Designing a minibinder against ParE

The target is the plasmid stabilization system protein ParE from Gracilimonas, and the sequence used here may be one domain of it.

Target sequence: MDDHNFSVRLTEESKENYQQIKTYLISEFGVQVFNFFSEKFLGSLSLISVNPHLFPVFDKAKNIHKAVIRKEVSIFYEINEKENEVIILSIFDNRKDTPDF

The site centres on a helical stretch of ParE, where hydrophobic Phe36, Phe41, Leu42 and Leu45 lie among polar and charged residues such as Asn35, Glu39, Lys40 and Ser46. Another helix contributes Lys15, Tyr18 and Lys22, and a strand adds Val8 and Leu10.

The starting design is a 79-residue minibinder: QTFAELYNRVYDYLDKVVRSSELDLQEVAKELAPLLREMAEAVKDEELRREFLEAANAKSNEEFFEKFDEVLNKGAKEQ

Co-folded model of the target and the binder:
């Protein structure tokens, strides 16, 4: 009742992105680092749910917004105002997806 | 239960939540609050214990997740 929030839905792509980040973080840094990421991720989703316009517009034409977690991870989402819904489109990790050099 | 065991239960629950098709963050907060109260009982530092209870008793999801992140980080460092 106290939270008038947008619902949050993850696309199949964003769920795959999350699993790939989980595998990467556990493999490279250990489960503790992934736990901290997961906590930050849910905190970010909560902020997006309460105020989806809090984070900057990434692509005005496509109505895509970008929220950044600790500079390394970006959450890309769109807002469906009509359905009071936020759709998490993709999750990008600069460390995992950066070219070798 | 120990702090470490409770911390692992939080992580296991969060992993299951993210794998679902739709996230009900209000339900997630409701399910996590009792775990934070159990963790408060496992924390020796009185100030940190109060912070866990404040998070568990948050009045909104925004307040809950902000405090949740802070207390878990502090608790993990004490371990």
């Amino acid at each position: 009742m106290d939270d008038h929030n947008f619902s949050v839905r993850l696309t199949e792509e964003s769920k795959e992105n999350y699993q790939q980040i989980k595998t990467y973080l556990i493999s490279e840094f250990g489960v503790q680092v992934f736990n901290f990421f997961s906590e930050k991720f849910l905190g970010s989703l909560s902020l997006i749910s309460v105020n989806p316009h809090l984070f900057p517009v990434f692509d005005k034409a496509k109505n895509i917004h970008k929220a950044v977690i600790r500079k390394e991870v970006s959450i890309f989402y769109e807002i469906n105002e009509k359905e009071n819904e936020v759709i998490i489109l993709s999750i990008f990790d600069n460390r995992k997806d950066t070219p070798d050099f | 239960q120990t702090f470490a065991e409770l911390y692992n239960r939080v992580y296991d629950y969060l992993d299951k939540v993210v794998r679902s098709s739709e996230l009900d963050l209000q339900e997630v907060a409701k399910e996590l609050a009792p775990l934070l109260r159990e963790m408060a009982e496992a924390v020796k530092d009185e100030e940190l214990r109060r912070e866990f209870l404040e998070a568990a008793n948050a009045k909104s999801n925004e307040e809950f997740f902000e405090k949740f992140d802070e207390v878990l980080n502090k608790g993990a460092k004490e371990q």

Its first helix sets Leu14 against target Leu42, and Val18 against target Tyr18 and Phe41. The following loop meets the ParE strand, while the second and fourth helices cover more of the helical surface. Each round changes the running best, the most favorable binder so far. All structures and binding effects here are computed estimates, which only experiments could confirm.

1. Changing phenylalanine 65 to leucine in the binder's fourth helix gives a predicted loss. The original ring rests against target Ser46, while the variant cannot be placed on ParE with confidence. Leucine is hydrophobic too, but it may lack the breadth to cover this patch. The starting design remains the running best.

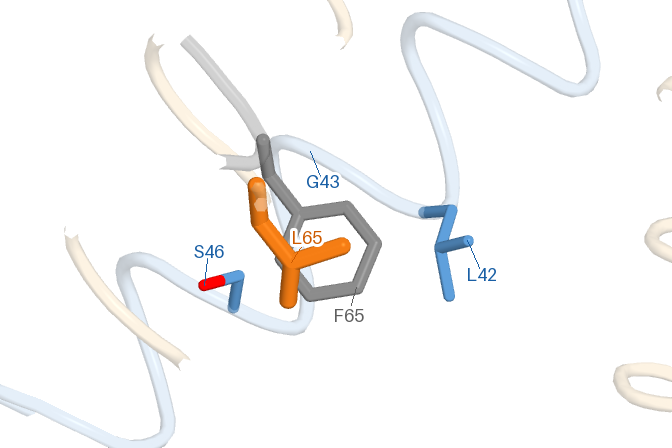
Phenylalanine 65 to leucine, with the old side chain in gray, the new one in orange, and target Leu42, Gly43 and Ser46 in blue. These views use one predicted model apiece and draw its polar contacts as dashes; some don't hold up in repeat predictions, and the text doesn't count them.

2. Two changes come together in the first helix, leucine 14 to alanine and valine 18 to aspartate, and predicted affinity is lower. The original pair covers target Leu42, Tyr18 and Phe41, and no reliable arrangement emerges for the variant. Removing hydrophobic bulk and putting a charge beside aromatic rings could each be costly, but this round cannot separate them. Both changes are dropped.

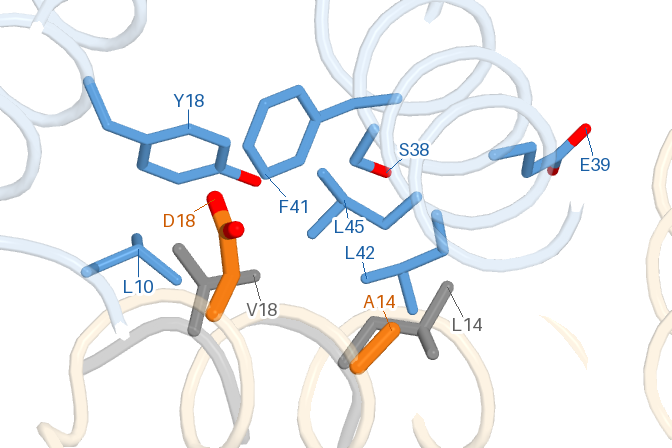
Leucine 14 to alanine and valine 18 to aspartate, overlaid on the earlier design's pose near target Tyr18, Phe41 and Leu42.

3. Changing leucine 14 to isoleucine brings a large predicted gain. Either side chain lies against target Leu42, so the visible differences are elsewhere: binder Leu25 reaches target Val8, binder Phe65 adds target Leu42 and Gly43, and binder Tyr7 leaves target Asn35. Isoleucine branches closer to the backbone, which may let the whole binder sit more snugly. This becomes the running best.

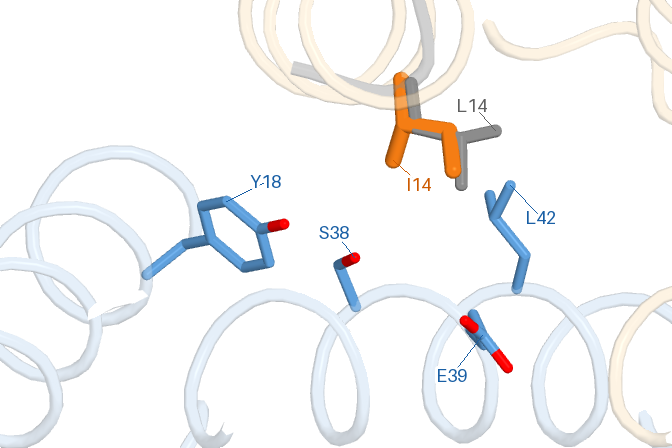
Leucine 14 to isoleucine, beside target Tyr18, Ser38, Glu39 and Leu42.

4. In the loop after the first helix, serine 21 to leucine produces a large predicted loss. Serine makes a backbone hydrogen bond with target Leu10 and also hydrogen-bonds to target Lys15. The variant's placement is uncertain, but a bulky, nonpolar side chain plausibly disturbs a loop held by such precise polar contacts. Serine stays.

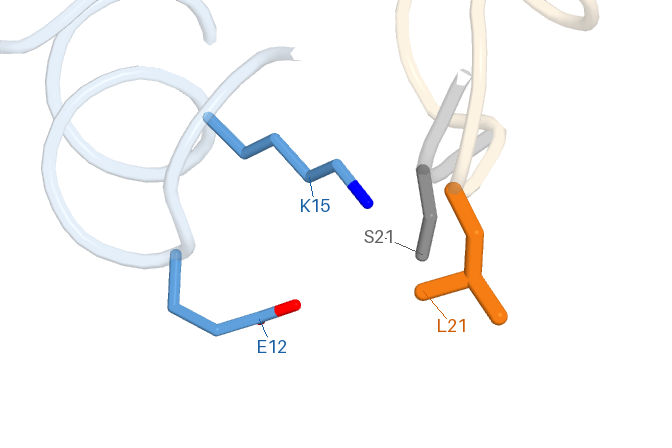
Serine 21 to leucine, near target Glu12 and Lys15.

5. Pairing isoleucine 14 to phenylalanine with aspartate 69 to glutamate makes predicted affinity much lower. The new ring touches target Ser38 and Glu39 as well as Leu42, but binder Leu25 loses target Val8. In the fourth helix, glutamate keeps both aspartate's salt bridge to target Lys40 and its closeness to the like-charged target Glu39. The ring may shift the binder's seating, though neither change can be blamed alone, and neither is kept.

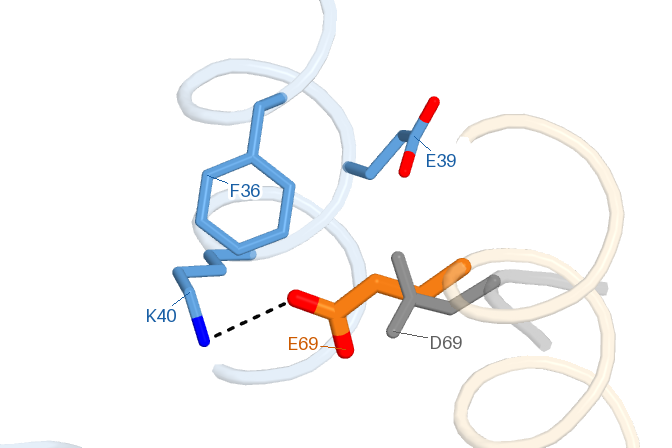
Aspartate 69 to glutamate, facing target Phe36, Glu39 and Lys40.

6. Changing valine 18 to serine leaves predicted affinity about the same. Serine still meets target Tyr18 and Phe41, while binder Asp15 picks up a hydrogen bond to target Tyr18 and contact with target Phe34. These additions may offset the smaller hydrophobic surface. The running best keeps valine.

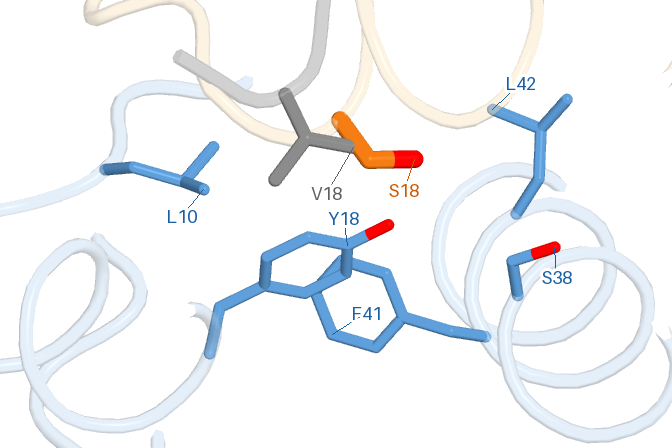
Valine 18 to serine, among target Leu10, Tyr18, Phe41 and Leu42.

7. Back in the loop, leucine 23 to phenylalanine yields a predicted gain. The backbone hydrogen bond to target Val8 survives, and where leucine leans only on target Leu10, the ring also covers target Val8 and Leu45. It appears to fill the hydrophobic space between ParE's strand and helix more completely. Phe23 joins Ile14 in the running best.

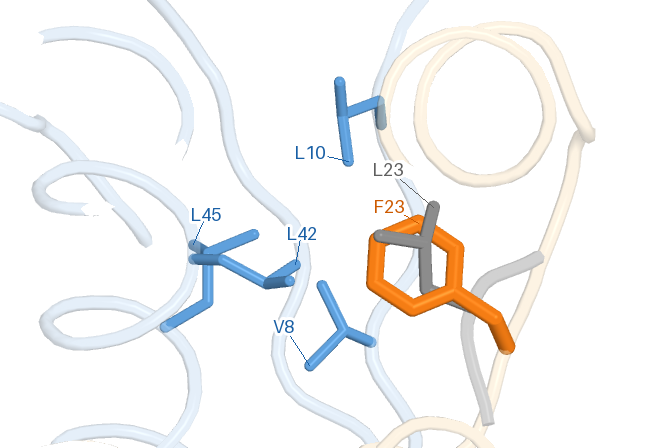
Leucine 23 to phenylalanine, with target Val8, Leu10, Leu42 and Leu45.

8. With aspartate 24 to glutamate in the loop and glutamate 62 to tryptophan in the fourth helix, predicted affinity is lower. Binder position 24 gives up a faint contact with target Asn5, and position 62 trades target Leu47 for Val50. Binder Phe23 gains target Leu42 but loses its backbone hydrogen bond to target Val8. A loosened hold on the strand could explain the result, though either change might be responsible. Both are discarded.

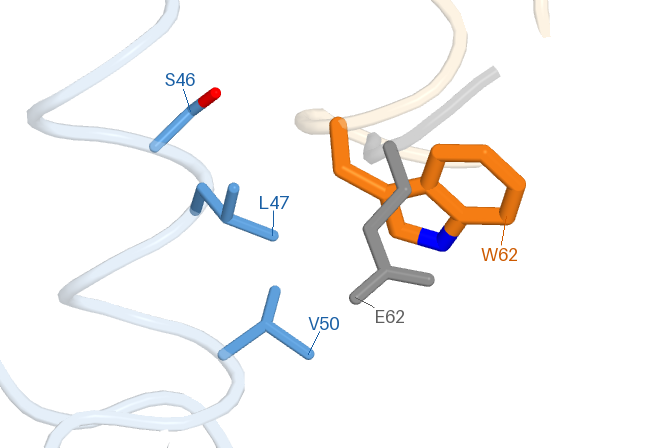
Glutamate 62 to tryptophan, near target Ser46, Leu47 and Val50.

9. Changing serine 60 to phenylalanine, in the loop before the fourth helix, leads to a large predicted loss. Serine only grazes target Met1, and the variant has no dependable bound model, so the contacts do not explain the size of the effect. Serine often caps the start of a helix, which makes damage to the binder's own structure one possibility. Serine is retained.

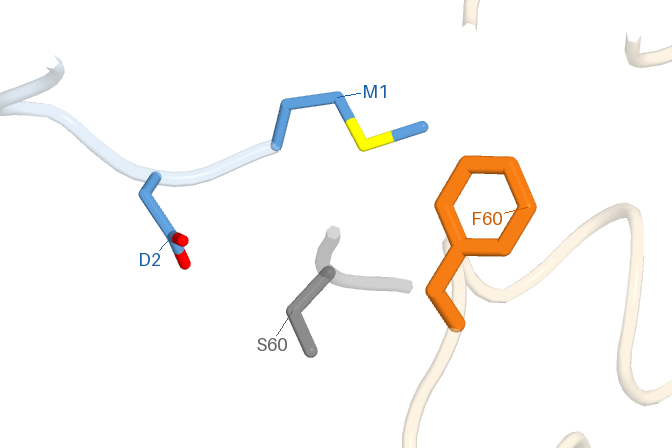
Serine 60 to phenylalanine, overlaid on the earlier design's pose beside target Met1 and Asp2.

10. Next door, asparagine 61 to alanine makes no appreciable difference to predicted affinity. Asparagine brushes target Met1, Asn5 and Ser46, and alanine keeps only a light touch on Ser46. Such marginal contacts seem to contribute little, and the running best stands.

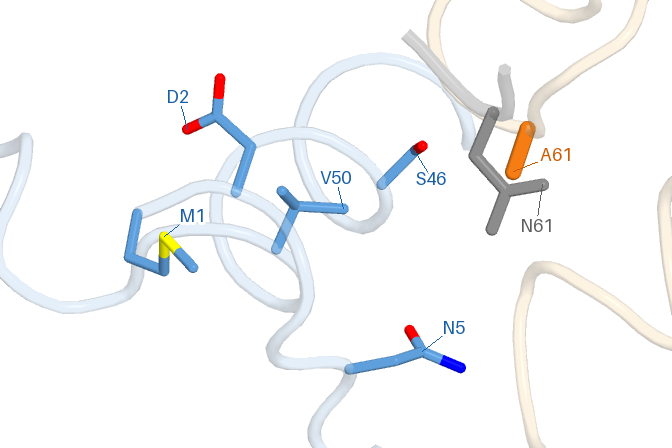
Asparagine 61 to alanine, with target Met1, Asn5 and Ser46.

11. Changing valine 18 to phenylalanine holds predicted affinity roughly level. The ring keeps target Tyr18 and Phe41 and extends to target Leu10, Leu42 and Leu45. Meanwhile, binder Phe65 loses target Gly43, and binder Phe68 loses target Glu39. Extra packing by the first helix may come at the expense of the fourth. Valine stays.

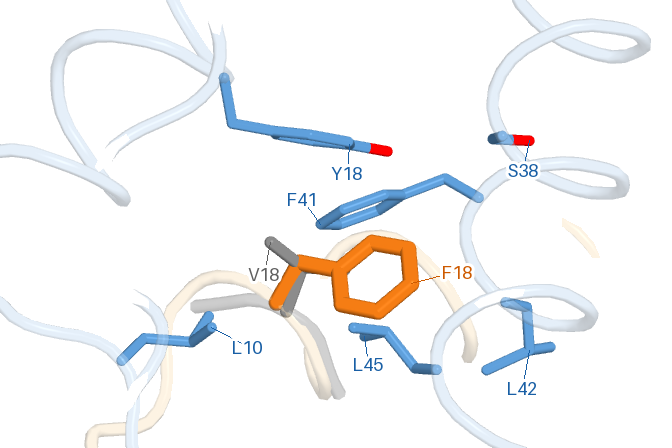
Valine 18 to phenylalanine, among target Leu10, Tyr18, Phe41, Leu42 and Leu45.

12. In the second helix, leucine 25 to valine results in a predicted loss. Leucine spans target Val8, Leu45 and Ser46, whereas valine reaches only Ser46, although binder Val28 now meets target Leu42. Valine's branching next to the backbone may suit this helical position poorly while also giving up reach. The change is not kept.

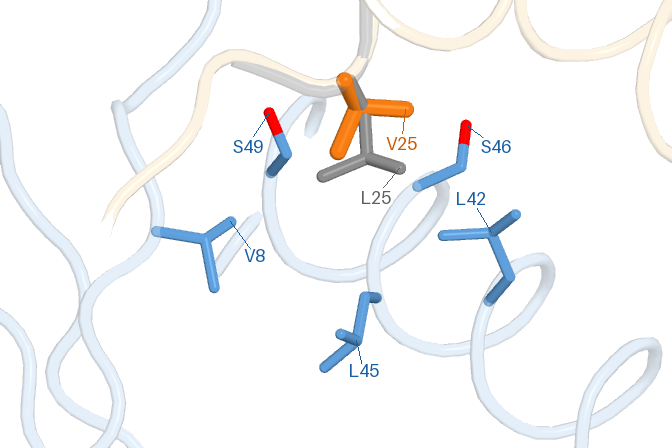
Leucine 25 to valine, beside target Val8, Leu42, Leu45 and Ser46.

13. Changing lysine 59 to arginine leaves predicted affinity essentially unchanged. This loop lysine just skims target Met1, and arginine finds no lasting partner. Swapping one positive side chain for another at the rim probably alters little, and lysine remains.

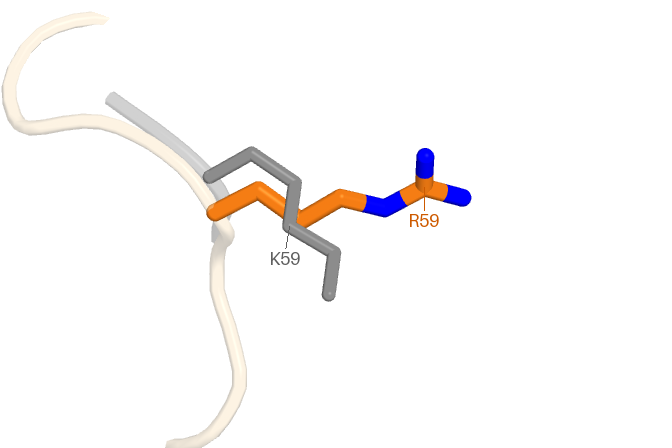
Lysine 59 to arginine, with no target residue close enough to be drawn.

14. Together, tyrosine 11 to histidine and aspartate 69 to histidine give a predicted gain. In the first helix, His11 preserves tyrosine's contact with target Asn35 and hydrogen bond to target Glu39, and now also lies against that glutamate. Binder His69 gives up the salt bridge to target Lys40 but still touches it, adds packing with target Phe36 and Glu39, and hydrogen-bonds to Glu39. Binder Tyr7 also regains target Asn35. Replacing a negative charge beside target Glu39 with a hydrogen-bond partner is a plausible benefit, though neither change is tested alone. Both enter the running best.

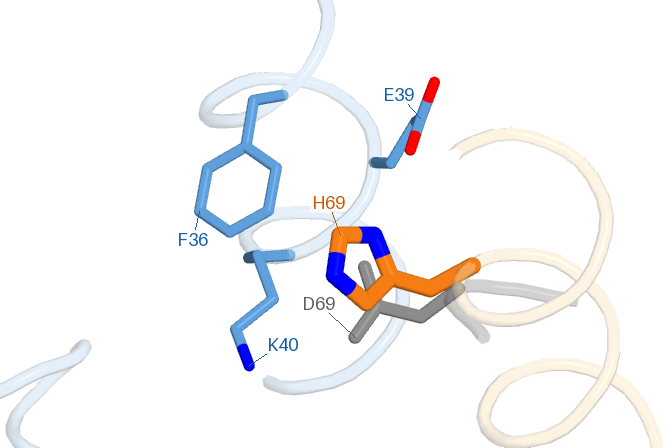
Aspartate 69 to histidine, facing target Phe36, Glu39 and Lys40.

15. This round tries isoleucine 14 to phenylalanine on its own, and predicted affinity is lower. Both side chains contact target Ser38, Glu39 and Leu42, but with the ring in place, binder Val18 loses target Phe41 and binder Phe68 loses target Glu39. The extra bulk may prop neighboring surfaces apart, which would also fit round 5. Isoleucine stays.

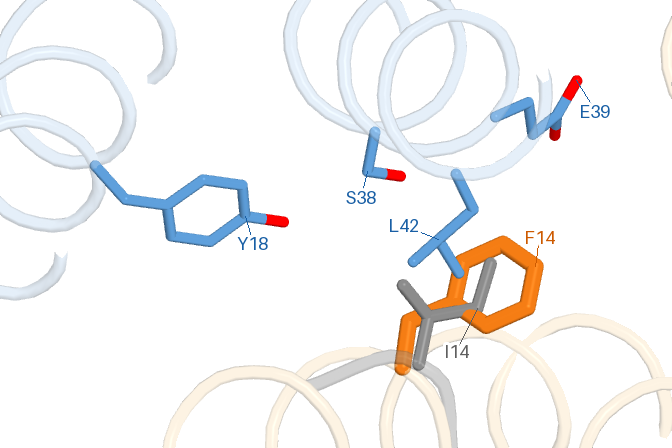
Isoleucine 14 to phenylalanine, beside target Tyr18, Ser38, Glu39 and Leu42.

16. After changing leucine 25 to alanine, predicted affinity is about the same. Like valine, alanine keeps target Ser46 and loses target Val8 and Leu45. This time binder Phe23 shifts, leaving target Leu10 and gaining target Leu42 and Ser46. Lost reach alone therefore seems insufficient to explain round 12. Alanine's ease in a helix or the ring's adjustment may compensate, though the two rounds start from different designs. Leucine is retained.

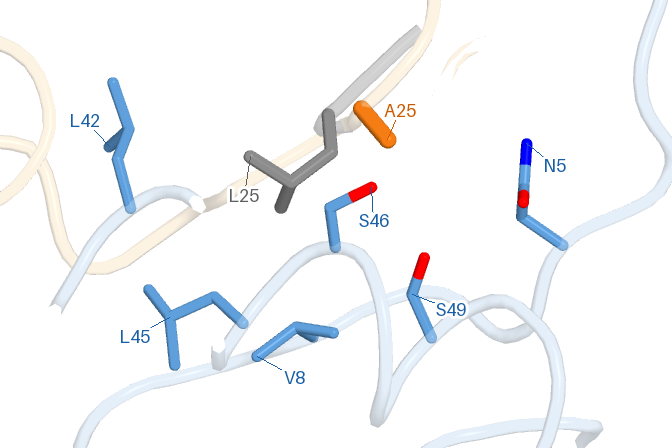
Leucine 25 to alanine, near target Val8, Leu42, Leu45 and Ser46.

17. In the fourth helix, phenylalanine 68 to tryptophan brings neither a clear predicted gain nor a loss. The larger ring keeps target Glu39 and adds target Leu42, and binder Asn61 forms a hydrogen bond to target Ser46. Binder Glu62 loses target Leu47, however, so the effects may cancel. Phenylalanine remains.

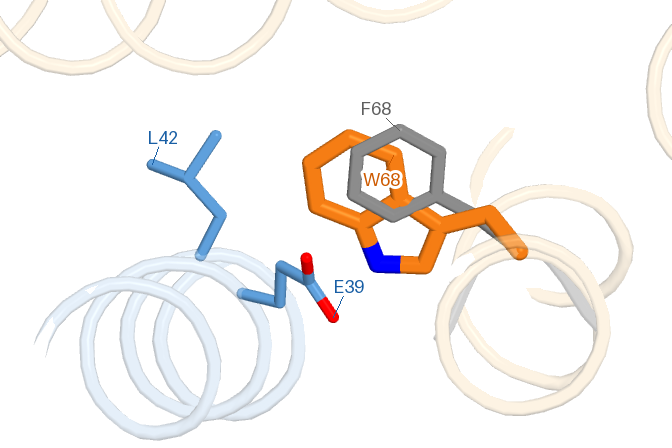
Phenylalanine 68 to tryptophan, with target Glu39 and Leu42.

18. Changing glutamine 26 to histidine in the second helix leaves predicted affinity much where it is. A glancing contact with target Asn5 becomes closer packing and a hydrogen bond. At the edge of an interface, such a bond may do little more than replace one with water. The change is not carried forward.

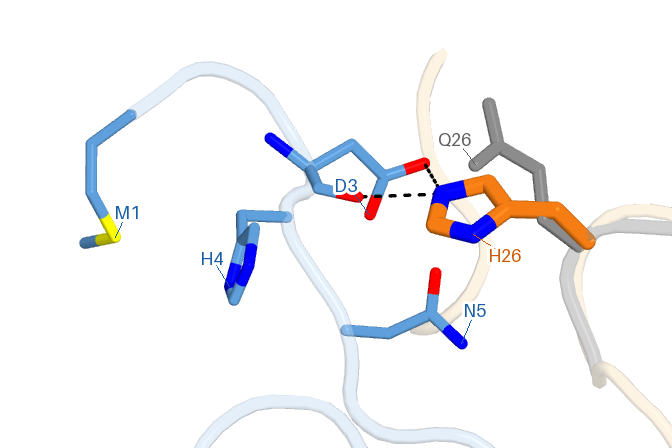
Glutamine 26 to histidine, near target Met1, Asp3, His4 and Asn5.

The overall best is the design from round 14, with much higher predicted affinity than the start. It carries tyrosine 11 to histidine, leucine 14 to isoleucine, leucine 23 to phenylalanine and aspartate 69 to histidine.

Final sequence: QTFAELYNRVHDYIDKVVRSSEFDLQEVAKELAPLLREMAEAVKDEELRREFLEAANAKSNEEFFEKFHEVLNKGAKEQ

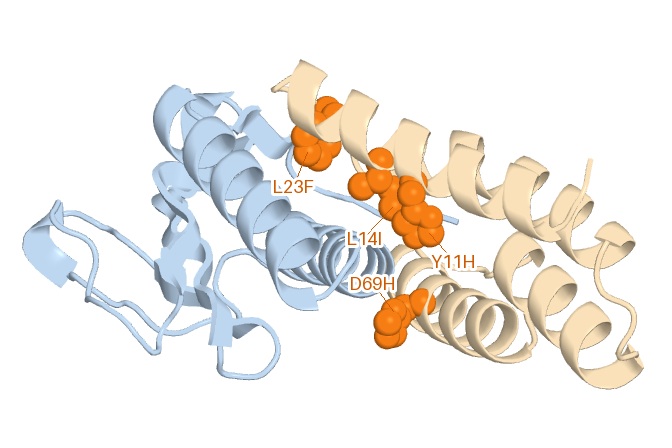
The whole final complex, with ParE in pale blue, the binder in pale orange, and side chains that differ from the start as orange spheres.

Against ParE, the predictions favor a well-fitted hydrophobic core around target Leu42 and Leu45. On the binder, that means isoleucine at 14 rather than leucine or phenylalanine, and phenylalanine rather than leucine at both 23 and 65. They also favor a loop whose backbone pairs with target Val8 and Leu10, with a small, polar serine at binder position 21. Around target Glu39, the preferred combination is histidine at binder positions 11 and 69, both offering hydrogen bonds without a negative charge.

Binder position 18 accepts serine or phenylalanine, and position 25 accepts alanine but fares worse with valine. The changes tried at 26, 59, 61 and 68 make little predicted difference, so added contacts alone are a poor guide. The predictions argue against bulky hydrophobic replacements for binder Ser21 or Ser60, against combining alanine at 14 with aspartate at 18, and against pairing glutamate at 24 with tryptophan at 62.